# Shaping a minibinder against a bacterial cupin protein

The target was a bacterial (S)-ureidoglycine aminohydrolase cupin domain-containing protein.

Target sequence: MSKIIVTKLTEKEITDRKIKSWPIWSKEISRFSWTYDSDEECQILEGEFRVETAEGIFEVKAGDFVVFKKGLECVWDITKPVRKHYNFPE

Starting binder: SKEELLREFYEILAEIERDPSEFTAQSALQKLHKLAARAKRIAAGEEEDEDPEEGLEALREIKREFREFLRRNPELSRSFRENAENFIDWLV

Every structure and outcome here came from prediction, and none was measured.

## Helix 2 and the target's aromatic residues

Let's begin with K34W, on the binder's helix 2. Swap that in, and the design ended up a far weaker predicted binder than the start, our first reference. The lysine had formed a salt bridge with target D37, hydrogen-bonded to S38 and rested against F88. The variant could not be placed reliably, so we can only suspect the lost charge or the added bulk.

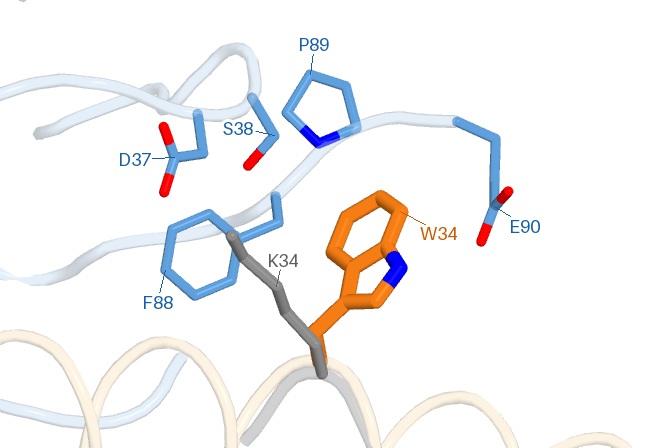
K34W near target D37, S38, F88 and E90, with the old side chain gray, the new one orange and target residues blue. These views use one predicted model apiece and draw its polar contacts as dashes; a bond that most other predictions lack is treated as absent in the text.

Incorporating Q26I made little difference to predicted affinity, and the reference stayed. Glutamine had hydrogen-bonded to target W25 and touched W34, while isoleucine lay against F32 and W34. With polar contacts also coming and going elsewhere, gains and losses may have balanced.

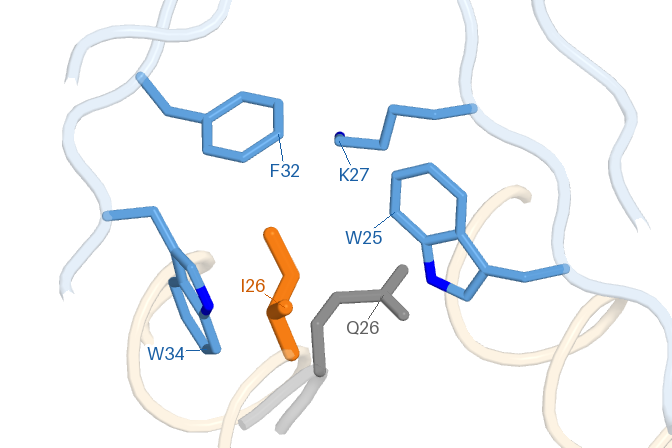
Q26I beside target W25, K27, F32 and W34.

What happened to predicted binding with Q26H plus N83Q, on helix 4? It fell sharply, leaving no dependable model of the complex. Both original residues had contacted target W25, and binder N83 had also hydrogen-bonded to target S26. We can't assign the loss to either mutation alone.

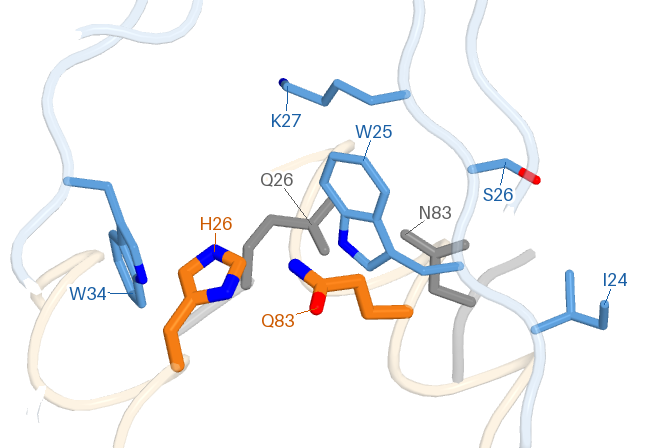
Q26H and N83Q around target I24, W25, S26, K27 and W34.

Due to K34I, the modelled interaction was undermined. Isoleucine still leaned on target F88 but could not bond with D37 or S38, which suggests that hydrophobic contact was no substitute for lysine's charged tip.

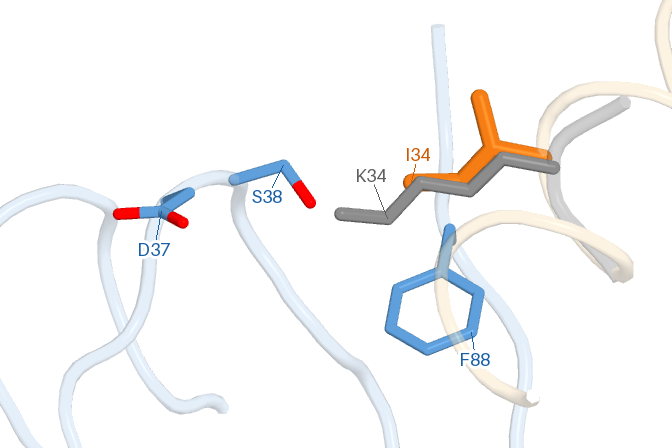
K34I with target D37, S38 and F88.

Note that N83M was expected to weaken the complex. Methionine kept target W25 and reached Y86 and F88, but gave up asparagine's hydrogen bonds to the S26 backbone and side chain. The binder shifted, and among several exchanged contacts, its E22 lost a salt bridge to target K27. The asparagine may have helped hold helix 4 in register.

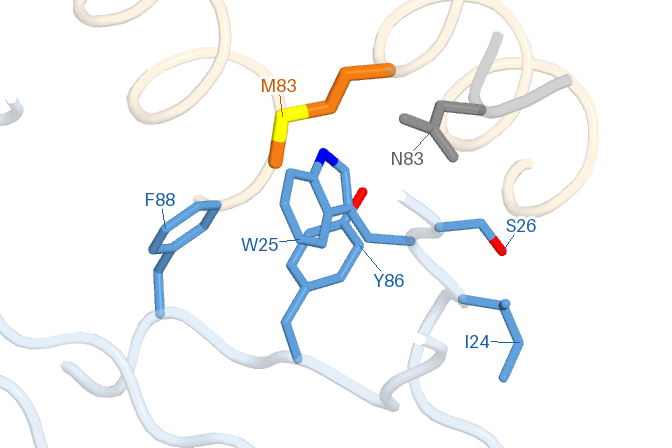
N83M among target I24, W25, S26, Y86 and F88.

## Around target P23 and F88

Now swap in H33F. The design ended up a stronger predicted binder and became the reference. Histidine had sat against target P23, Y86 and F88, and phenylalanine kept those neighbours while adding N87. A patch lined with proline and aromatic rings plausibly suited the less polar ring.

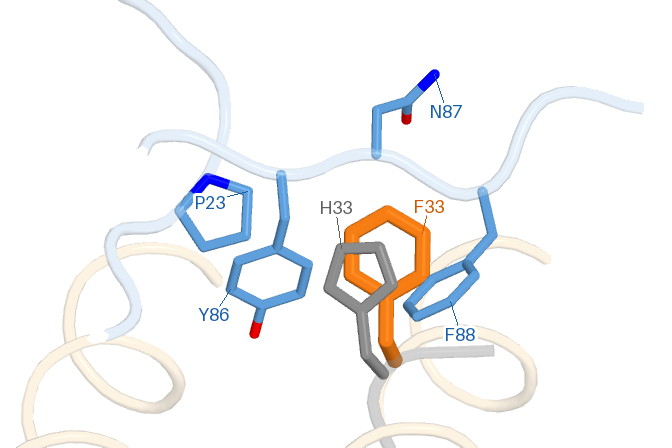
H33F with target P23, Y86, N87 and F88.

Incorporating F33N at that same spot reduced predicted affinity. Asparagine hydrogen-bonded to target Y86 but lost P23 and N87, and binder N86 lost its bond to the target I24 backbone. Apparently the new hydrogen bond could not replace the surface a ring had covered.

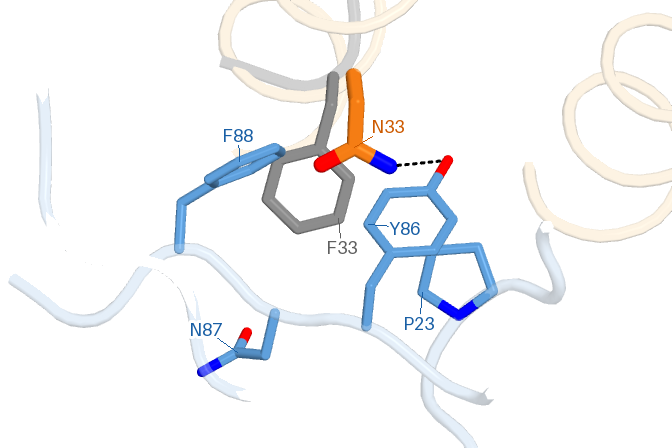
F33N facing target P23, Y86, N87 and F88.

What happened with K34M was that computed binding dropped steeply. In this reference, lysine had bonded to target S38 and touched F88. Methionine offered similar length without the charge, again hinting that the amino group mattered, though the variant's placement was too uncertain to inspect.

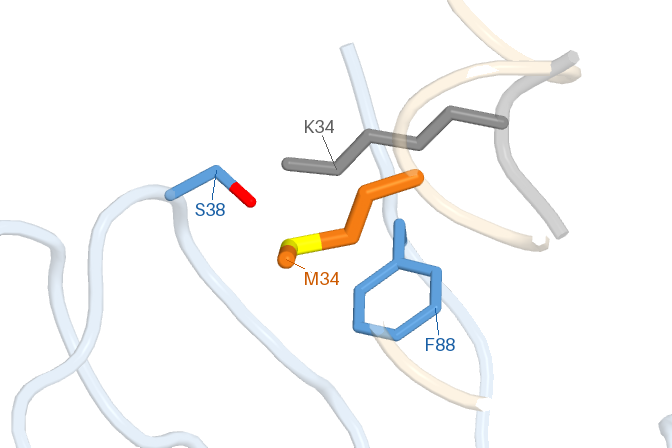
K34M next to target S38 and F88.

## The charged patches at target K27 and E40

Due to E22Q and E82S together, the predicted interaction was badly undermined, and no convincing arrangement emerged. Binder E22 had paired with target K27, and binder E82 had hydrogen-bonded to target S26. Removing either glutamate, or both, could have been responsible.

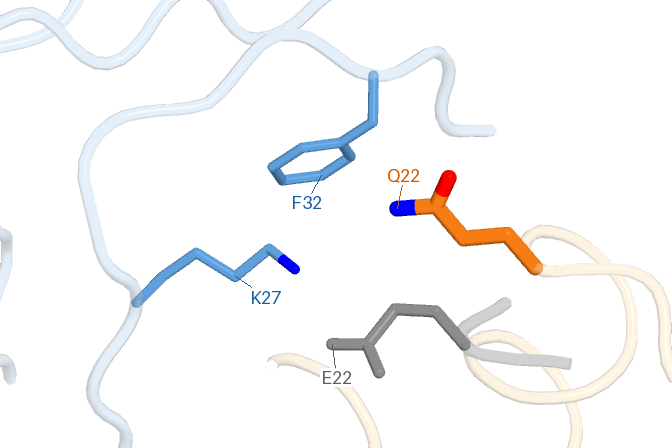
E22Q near target K27 and F32.

Now note L29R with S79D. This pair was expected to strengthen the complex, and both were carried into the reference. Leucine had made no lasting target contact, whereas arginine reached W25 and Y86 and formed a salt bridge with E40, despite the positive K84 nearby.

On helix 4, serine had bonded to the target S26 backbone. Aspartate instead paired with K27 and bonded to the backbone of E28, close to that residue's negative charge. Meanwhile, binder K34 lost its contacts with target S38 and F88. The new salt bridges plausibly outweighed these costs, but neither mutation was tested alone.

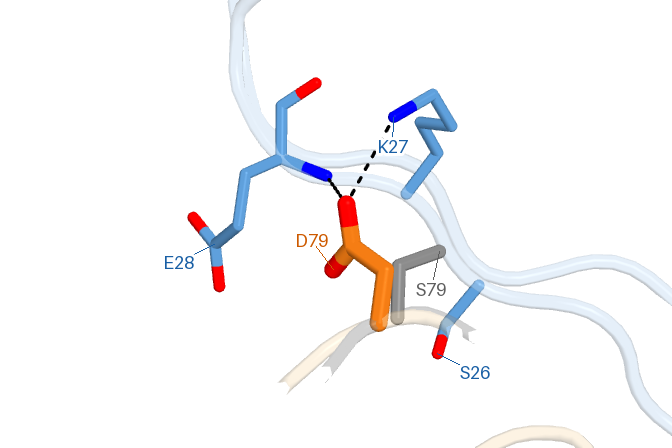
S79D alongside target S26, K27 and E28.

Swap in F33L, and the design ended up a far weaker predicted binder. Leucine kept target P23 and Y86 but lost N87 and F88, and the bridge from binder R29 to target E40 disappeared. So being hydrophobic seemed insufficient here, and the broad, flat ring probably mattered.

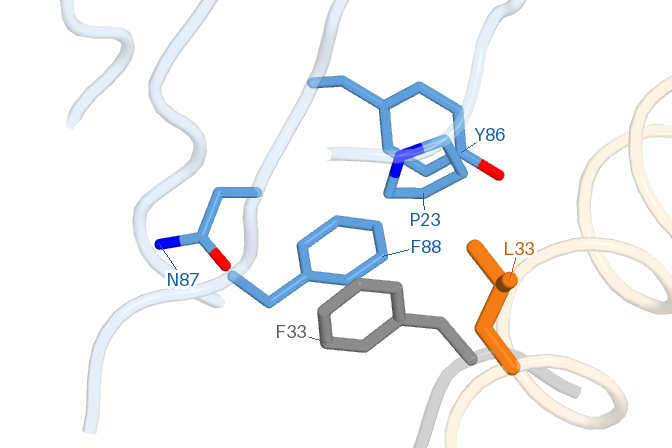
F33L among target P23, Y86, N87 and F88.

Incorporating E22V and N86L lowered predicted affinity. Leucine added target W25 to the existing I24 contact, but valine gave up the salt bridge to K27 and found no regular partner. Binder D79 also lost its backbone bond to target E28. The polar losses may have dominated, although the mutations weren't separated.

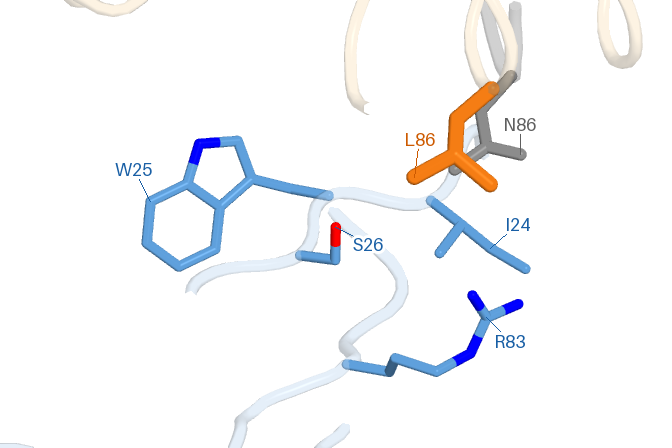
N86L with target I24, W25, S26 and R83.

## Between target S38 and the C-terminus

What happened to predicted binding with K34S? It went down a long way, and no trustworthy placement remained. By then lysine only grazed target F88 and E90, so its contacts did not explain a loss that large.

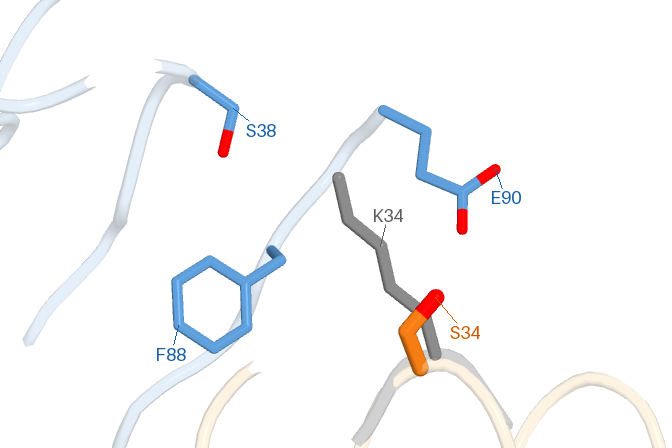
K34S, overlaid on the earlier design's pose, near target S38, F88 and E90.

Due to Q30Y, the modelled interaction was reinforced, and this variant became the reference. Glutamine had hydrogen-bonded to target S38 and touched F88. Tyrosine lay against both, and binder K34 gained a hydrogen bond to the F88 backbone. The larger ring may have filled this corner more snugly.

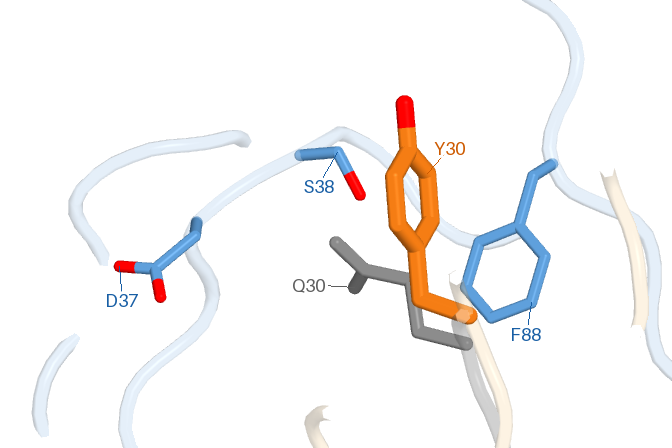
Q30Y beside target D37, S38 and F88.

## Helix 4 along target S21 to E28

Note that W90S was expected to weaken the complex. Tryptophan had rested on target P23 and hydrogen-bonded to the S21 backbone. Serine still touched P23 but lost that bond, and new contacts from binder E82 and N83 to target S26 did not compensate. The indole probably supplied both reach and surface.

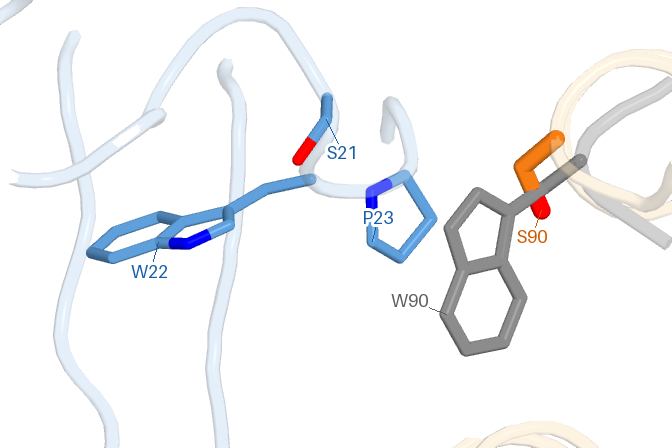
W90S near target S21, W22 and P23.

Swap in D79L and N86T, and the design ended up a far weaker predicted binder. Threonine gained a hydrogen bond to the target I24 backbone, and binder R81 paired with target E28. Leucine, however, kept none of aspartate's contacts with K27 and E28. That looked like the likelier cause, though the mutations came together.

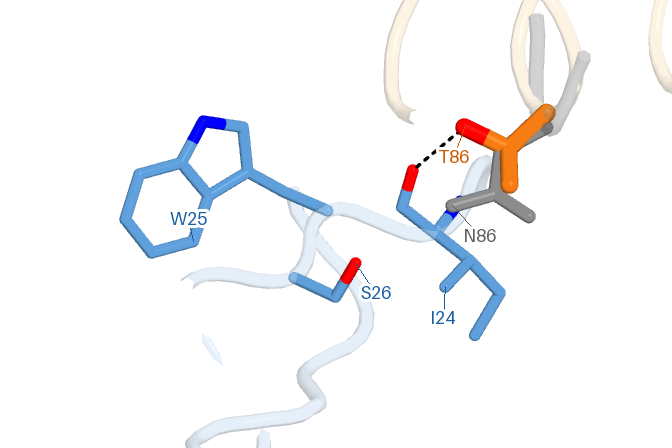
N86T along target I24, W25 and S26.

## The whole interface

The best design, then, carried L29R, Q30Y, H33F and S79D. It was predicted to bind far better than the start, with a confidently modelled interface.

Final binder: SKEELLREFYEILAEIERDPSEFTAQSARYKLFKLAARAKRIAAGEEEDEDPEEGLEALREIKREFREFLRRNPELSRDFRENAENFIDWLV

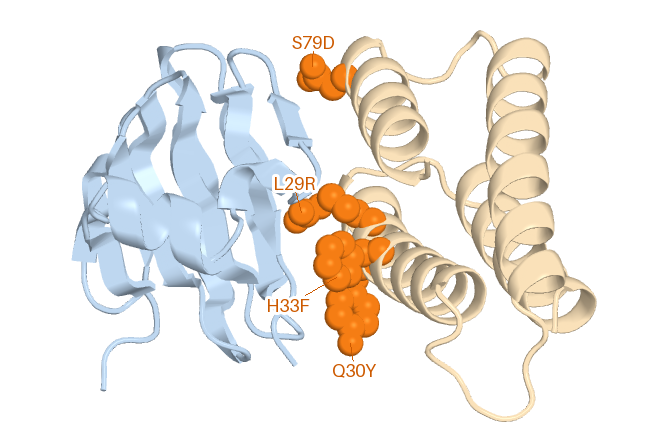
The final complex, with the target pale blue, the binder pale orange and side chains that differ from the start as orange spheres.

So what did this target want? On the binder's helix 2, the predictions favored aromatic rings, with F33 against target P23, N87 and F88, and Y30 against S38 and F88. They also favored complementary charges, with binder R29 facing target E40, and binder E22 and D79 facing target K27, although that evidence came from paired mutations. On helix 4, they favored side chains that could hydrogen-bond to the target's backbone, a compact N83 for S26 and a large W90 for S21.

As for what to avoid, the predictions argued against giving up the rings at binder positions 33 and 90, lengthening N83, or trading salt bridges for hydrophobic side chains. And they consistently favored keeping lysine at position 34, even when its visible contacts were faint.